The target is the Aste57867_4894 protein of Aphanomyces stellatus.

Target sequence: MGVGTYRWMAPEVLAFRHYTIAVDVFSFGVLLSELDTHQIPYSDKQSGHGNRMSDAAIVSEVLRSGLRPTFSSSCPQWLMNLASECMAGEASQRPEPVGIVSSLSNHLALLRNEGNFPGCT

Starting minibinder: MEELIEKFREIMKNPLSLEAQLAILSDFASYYQRIAEREGMSEEEAKKFHEESLKFIEHYSEYIRKFYRNQ

Folding the sequences together gives this model.
Amino acid sequence: MGVGTYRWMAPEVLAFRHYTIAVDVFSFGVLLSELDTHQIPYSDKQSGHGNRMSDAAIVSEVLRSGLRPTFSSSCPQWLMNLASECMAGEASQRPEPVGIVSSLSNHLALLRNEGNFPGCT
Amino acid sequence: MEELIEKFREIMKNPLSLEAQLAILSDFASYYQRIAEREGMSEEEAKKFHEESLKFIEHYSEYIRKFYRNQ
């Protein structure tokens, strides 16, 4: 089990630094990308041989280059914005959990009011 | 956290509407909010909470793979 979870870890966790609840906000942002893509994070990234990137290479690029999950071309703007904010490199720039709850609750309410427009999320 | 994960395991046995998924994720974020409101959370408590948070994320990620076949 444990090896696969590196893809959801904040940079400060991967770098063995002190961390707060903001690391979990980062991991939540990665999970939100899966709501859009339905794929394991970074499964679209390839080495020069067309093989998938190793976990070690992914960790290295997250730390050194700011690598983040790719969103689909059809990802709703609100979801992409929320996930990107959650995955900010600086922990202080990530939303607090109350802001995440507010955003999700607002969009849930919009979904319930608009009826039969699937894909608007 | 363990109670929340167990509740969602049962619900996640079946494919879920987007509405249901947003509700689950909102509940999970609300749990983060309650933890963040605690004063004096030690570094050790934060590490333990992060480990539990990753277990939920892994379970949800497996749900997505099971029902959406995105490989």

Nothing here rests on measured binding; every structure and effect is a prediction.

The first step changed the binder's Tyr32 to Gly, Gln33 to Val and Tyr60 to Lys, and predicted affinity fell sharply. Tyr32 had rested against the target's Asp24, Phe28 and Pro97, whereas glycine only grazed the surface, and the binder shifted. Losing that ring was a likely cause, though the edits were not separated. The starting sequence remained the working design.

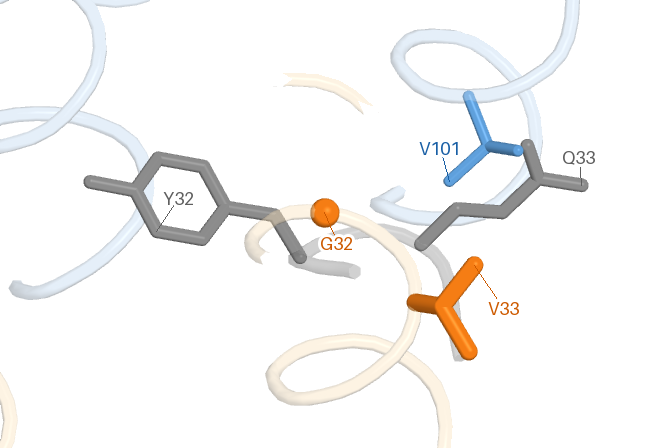
Tyr32 to Gly and Gln33 to Val near target Val101, with old side chains gray, new ones orange and target residues blue. The close-ups each come from a single predicted structure, whose polar contacts are dashed; the description keeps to bonds found in a majority of the models.

Next came Leu18 to Met, Ala46 to Met and Tyr60 to Phe. The predicted effect was positive, and all three were kept. Phe60 still lay against the target's Leu31, a greasy neighbor that may prefer a ring without a hydroxyl. Met18 only brushed target Leu111 and Met46 had no steady partner, so the contacts left the gain largely unexplained.

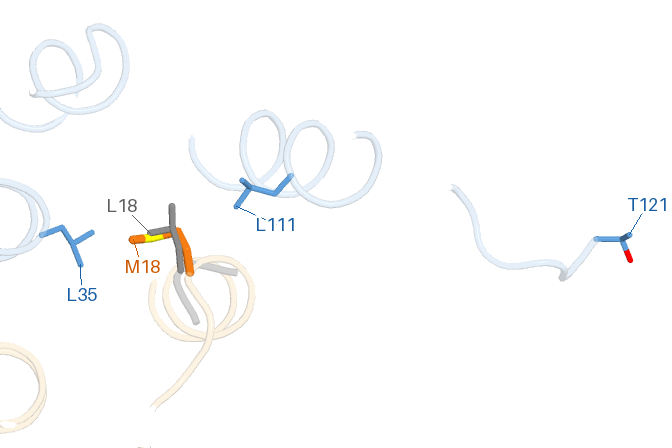
Leu18 to Met, with target Leu35 and Leu111.

Ser26 to Ile with Ser53 to Asn was predicted to strengthen binding, and both joined the working design. Ser26 had touched only the target's Leu104; isoleucine also reached its Ser105 and Leu108, plausibly covering more hydrophobic surface. Asn53 kept the hydrogen bond to target Asp24 and added packing against it.

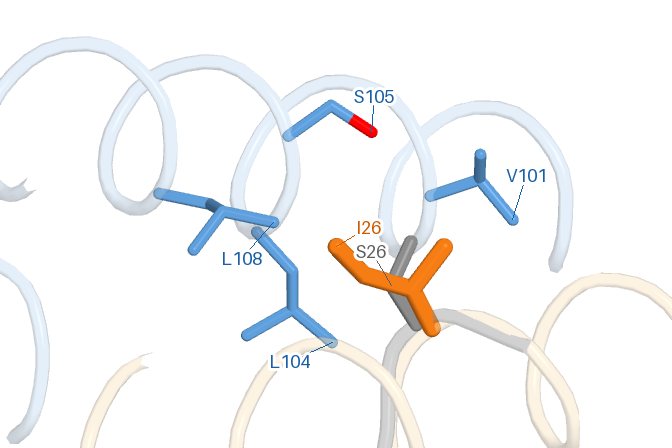
Ser26 to Ile beside target Leu104, Ser105 and Leu108.

With Leu22 to Val, Glu43 to Tyr and Arg65 to Met, predicted affinity fell, and the edits were dropped. Val22 touched more hydrophobic residues, but position 43 lost its hydrogen bond to target His18, and position 65 its salt bridge to target Glu34. Those polar links may have been worth more than the new packing.

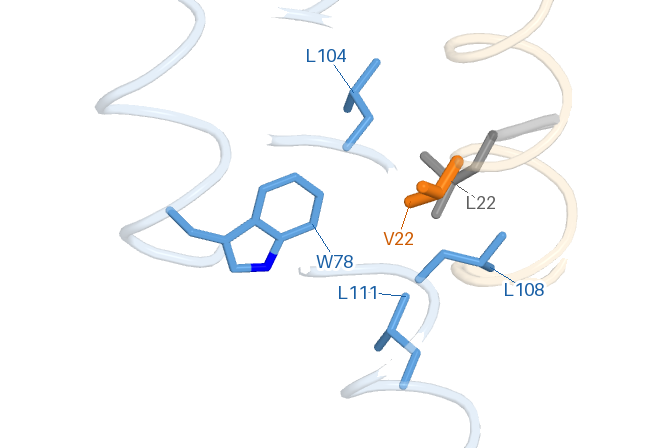
Leu22 to Val among target Trp78, Leu104, Leu108 and Leu111.

Leu22 to Met, Tyr32 to Ala and Gln33 to Ser were together expected to hurt, and were set aside. Methionine reached the target's Trp78 and His107, but Ala32 kept only target Pro97 from the broad patch under the tyrosine. Again, the missing ring was a plausible cost.

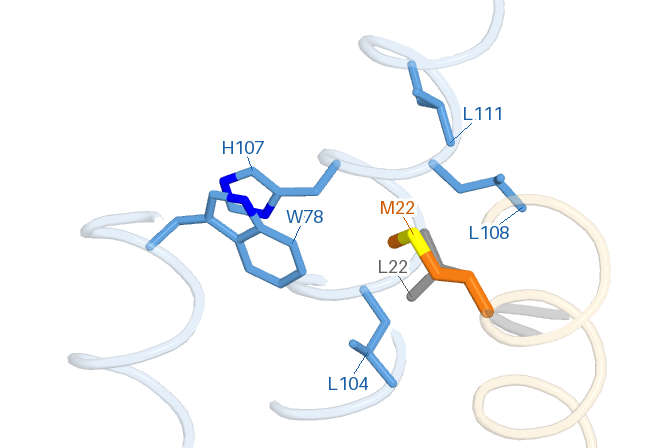
Leu22 to Met near target Trp78, His107 and Leu108.

For Leu25 to Ile and Ala29 to Val, the predicted effect was strongly negative, so neither stayed. Position 25 moved from the target's Phe28 to its Leu35, while Val29 pressed against that Phe28 and contacts elsewhere loosened. Both new residues branch close to the backbone, which may have fitted poorly along this part of the binder's second helix.

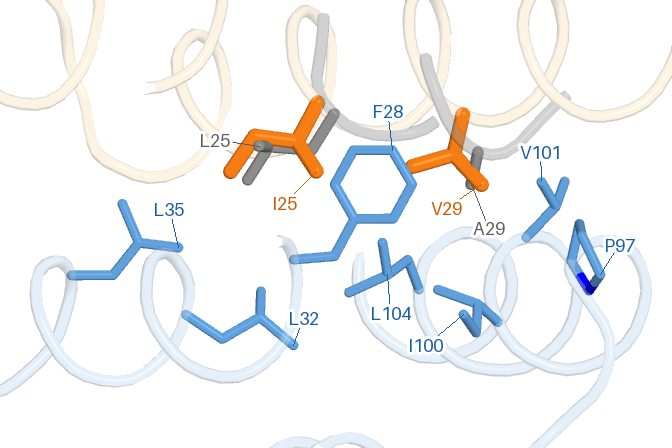
Ala29 to Val and Leu25 to Ile, with target Phe28, Leu35 and Ile100.

The following step made Ile11 to Val, Ala23 to Glu and Glu43 to Gln. Predicted affinity rose, giving a new working design. Ala23 had lacked a steady partner, whereas glutamate formed a salt bridge with the target's Arg112. That was the most visible explanation, though not an isolated one: Gln43 kept the hydrogen bonds to target His18 and the backbone of target Tyr19, and Val11 stayed off the interface.

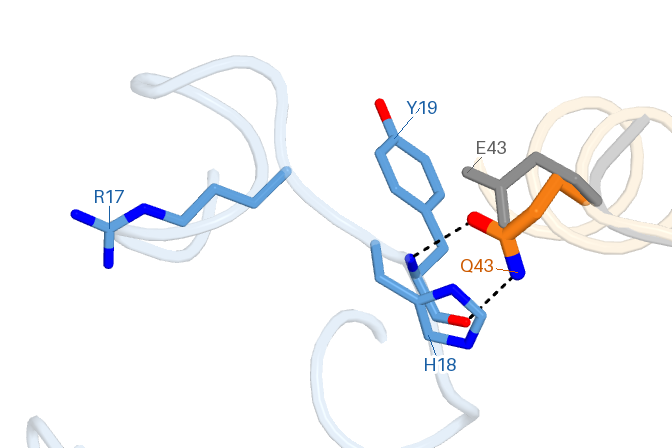
Glu43 to Gln beside target Arg17, His18 and Tyr19.

Ile35 to Leu, Ile64 to Leu and Arg69 to Met left predicted affinity about level, and the working design stood. Leu35 of the binder still met target Ile21, and Leu64 kept the target's Glu34 and Leu35 while losing its His38. Met69 only skimmed the surface. Similar hydrophobic side chains apparently did similar work.

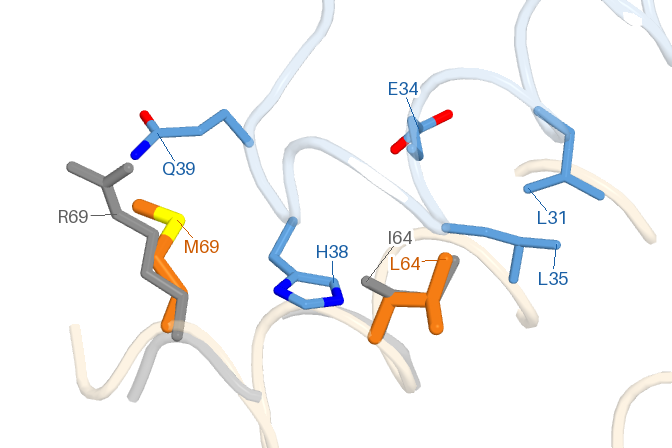
Ile64 to Leu and Arg69 to Met near target Glu34, Leu35 and His38.

Ile26 to Asp with Leu54 to Met was predicted to weaken binding greatly, and was discarded. Aspartate gained a hydrogen bond to the target's Ser105 but put a charge against its Leu104 and Leu108. Stripping water from a carboxylate is costly, and probably outweighed both that bond and the new contact between Met54 and target Trp8.

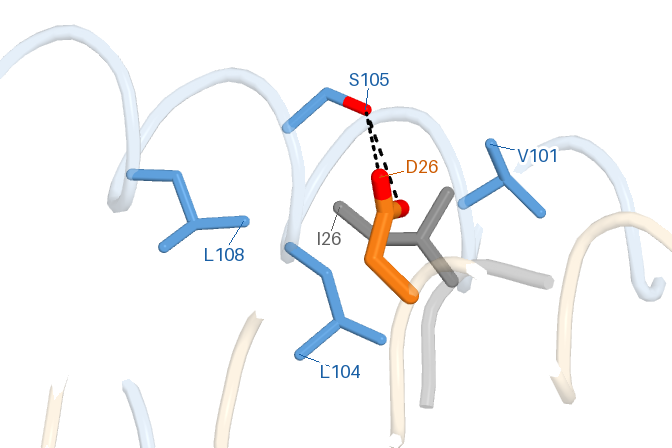
Ile26 to Asp beside target Leu104, Ser105 and Leu108.

After Met18 to Ile, Glu23 to Lys and Leu25 to His, predicted affinity fell steeply, and none was retained. Lys23 replaced the salt bridge to target Arg112 with a like charge, His25 brought a polar ring among the target's Phe28, Leu32 and Leu35, and Ile18 lost target Leu111. Any of these could have contributed.

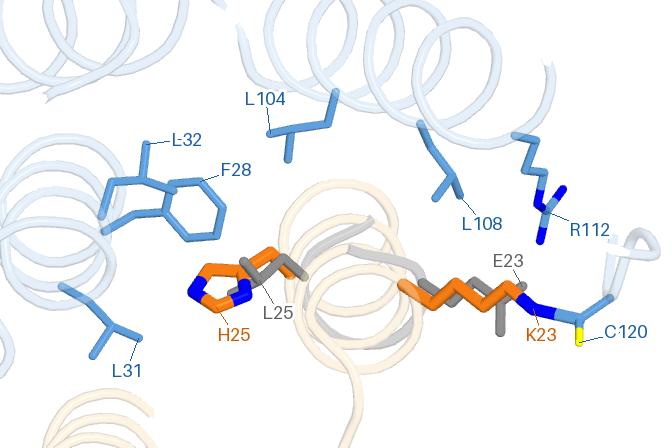
Leu25 to His and Glu23 to Lys, with target Phe28, Leu32 and Arg112.

Ile26 to Val, Phe49 to Tyr and Ser61 to Tyr were expected to hurt badly, and went no further. The shorter Val26 reached only target Leu104, Tyr49 lost target Ile21, and Tyr61 traded a hydrogen bond with target Glu34 for contact with target Ile40. The damage may have been spread across all three sites.

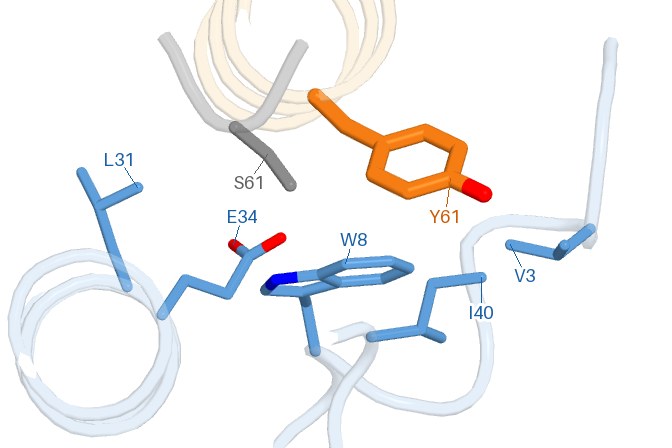
Ser61 to Tyr near target Trp8, Glu34 and Ile40.

Then came Glu19 to Arg, Lys47 to Asp and Asn53 to Phe, with a large negative predicted effect that ruled them out. Arg19 lost the target's Leu111, and Phe53 could not hydrogen-bond to its Asp24. Covering that acid with a nonpolar ring may have cost more than Asp47 gained by bonding to target Tyr19.

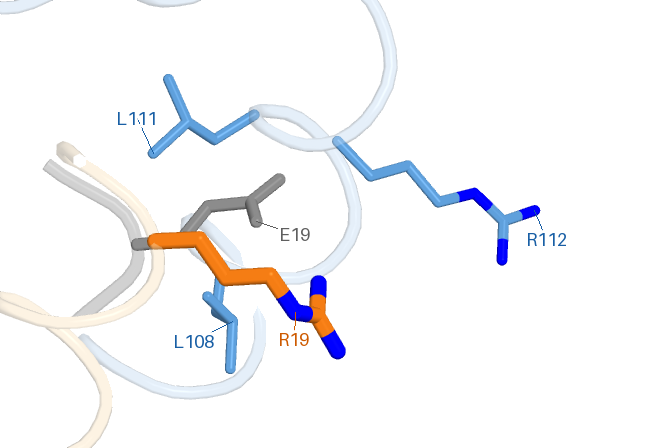
Glu19 to Arg beside target Leu108, Leu111 and Arg112.

Gln21 to Trp, Ala36 to Met and Ile64 to Phe were predicted to weaken binding markedly, leaving the working design unchanged. Trp21 settled on the target's Leu35, Met36 reached its Pro97, and Phe64 kept the same neighbors. However, the binder's Arg65 lost its salt bridge to target Glu34, so the added bulk perhaps disturbed the fit.

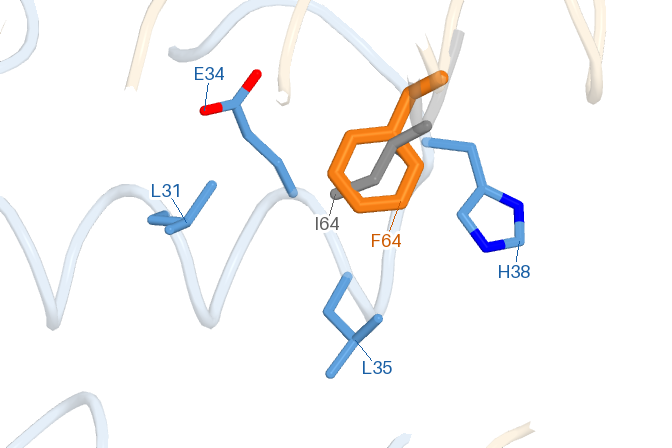
Ile64 to Phe among target Glu34, Leu35 and His38.

With Leu25 to Phe, Ala29 to Leu and Gln43 to Met, predicted affinity fell a long way, and the set was dropped. Both enlarged residues touched the target's Phe28, while the binder's Tyr32 lost it, suggesting crowding. Met43 also gave up the hydrogen bonds to target His18 and Tyr19.

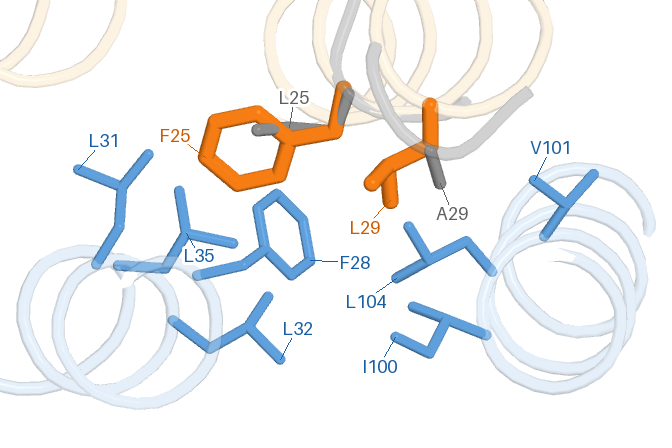
Leu25 to Phe and Ala29 to Leu, with target Phe28, Leu31 and Ile100.

The next step combined Ala29 to Tyr, Leu54 to Phe and Phe56 to Tyr. It was expected to hurt severely and was not kept. Tyr29 spread over the target's Phe28 and Pro97, apparently displacing the binder's Tyr32 from both. Phe54 added target Met9, but Tyr56 lost target Leu31.

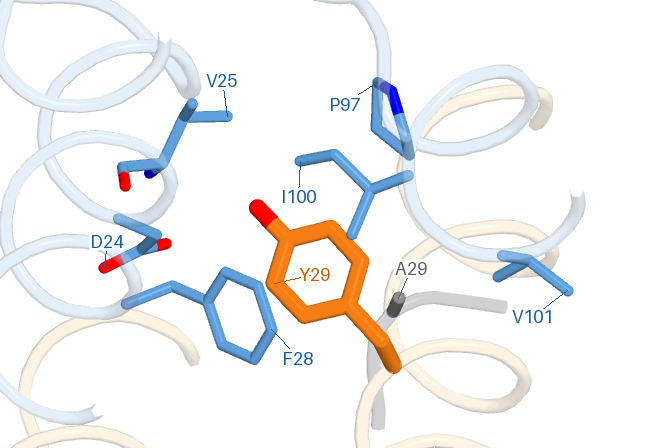
Ala29 to Tyr among target Val25, Phe28, Pro97 and Ile100.

For Met46 to Ser and Phe49 to Thr, the predicted effect was strongly negative, and both were abandoned. In the working design, Met46 lay against the target's Thr20 and Ile21, and Phe49 against its Ile21 and Asp24. The small polar replacements scarcely reached the target, probably leaving that isoleucine less well covered.

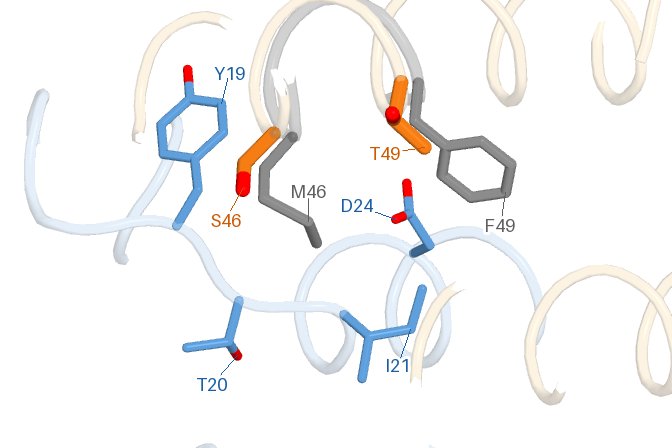
Met46 to Ser and Phe49 to Thr near target Thr20, Ile21 and Asp24.

Gln33 to Val, Gln43 to Glu and Tyr68 to Leu were predicted to be roughly neutral, and were not adopted. Hydrogen bonds to the target backbone at Val98 and Tyr19 disappeared, while others formed at target His38. Val33 kept its packing on the target's Pro97 and Val98, and gains and losses may have balanced.

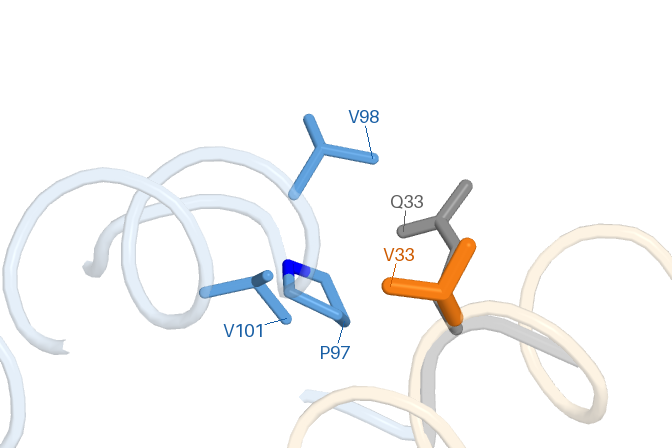
Gln33 to Val beside target Pro97, Val98 and Val101.

On changing Tyr32 to Ser and Ala36 to Phe, predicted affinity fell, so the working design stayed. Serine held the target's Pro97 but released its Ile21, Asp24 and Phe28. Phe36 added contacts with target Glu96 and Pro97, yet a ring one helical turn away seemed no substitute for the tyrosine.

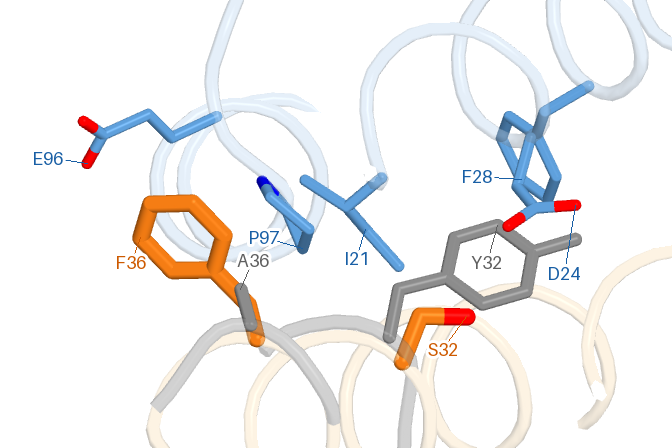
Tyr32 to Ser and Ala36 to Phe, with target Ile21, Phe28 and Pro97.

Glu19 to Tyr, Ala29 to Ile and Ser61 to Trp were predicted to weaken binding greatly, and were rejected. The old residues had met the target's Leu108, Leu111, Ile100 and Glu34. The edited binder could not be placed reliably, so there were no new contacts to explain the result.

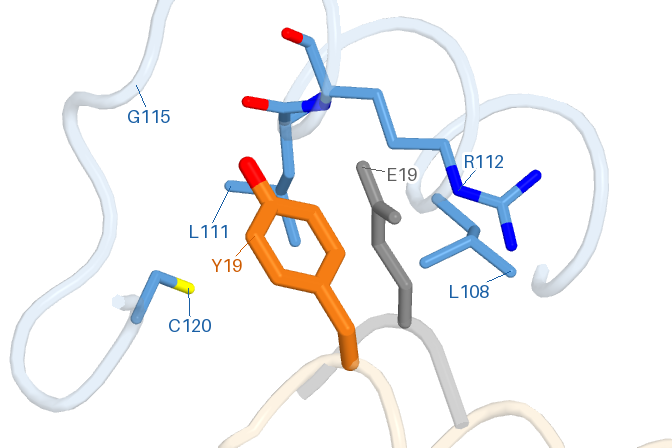
Glu19 to Tyr near target Leu108, Leu111 and Arg112.

The best design was therefore the one from the seventh step, with predicted binding far stronger than at the start. It carried Ile11 to Val, Leu18 to Met, Ala23 to Glu, Ser26 to Ile, Glu43 to Gln, Ala46 to Met, Ser53 to Asn and Tyr60 to Phe.

Final sequence: MEELIEKFREVMKNPLSMEAQLEILIDFASYYQRIAEREGMSQEEMKKFHEENLKFIEHFSEYIRKFYRNQ

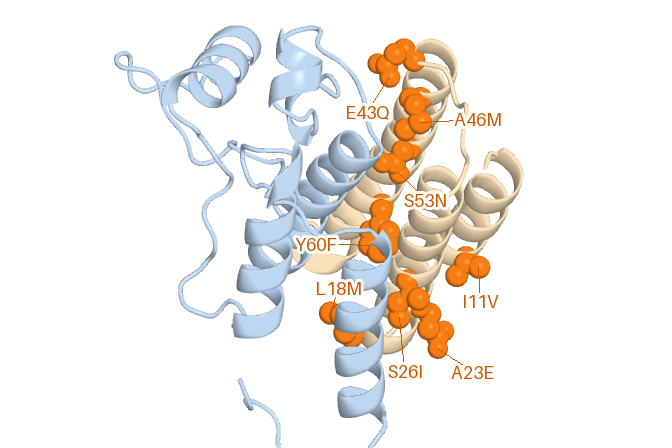
The final complex, with the target pale blue, the binder pale orange and side chains that differ from the start as orange spheres.

What did this target want? Since edits came in groups, the lessons for single positions are inferences. On the binder's second helix, the predictions favored Leu25 and the large ring of Tyr32 against target Phe28, a small Ala29 between them, hydrophobic Ile26 against target Leu104 and Leu108, and acidic Glu23 facing target Arg112. On the third helix, they favored sizable nonpolar side chains at 46 and 49 over target Ile21, and phenylalanines at 56 and 60 on target Leu31. Polar partners completed that face: Gln43 for target His18, Asn53 for target Asp24, and Ser61 and Arg65 for target Glu34.

The predictions went against designs that enlarged binder position 29, shrank 32, 46 or 49, put polar groups at 25 or a charge at 26, or placed a positive residue at 23. Extra contacts alone were a poor guide, especially when the added bulk came at the cost of Tyr32's packing or a salt bridge.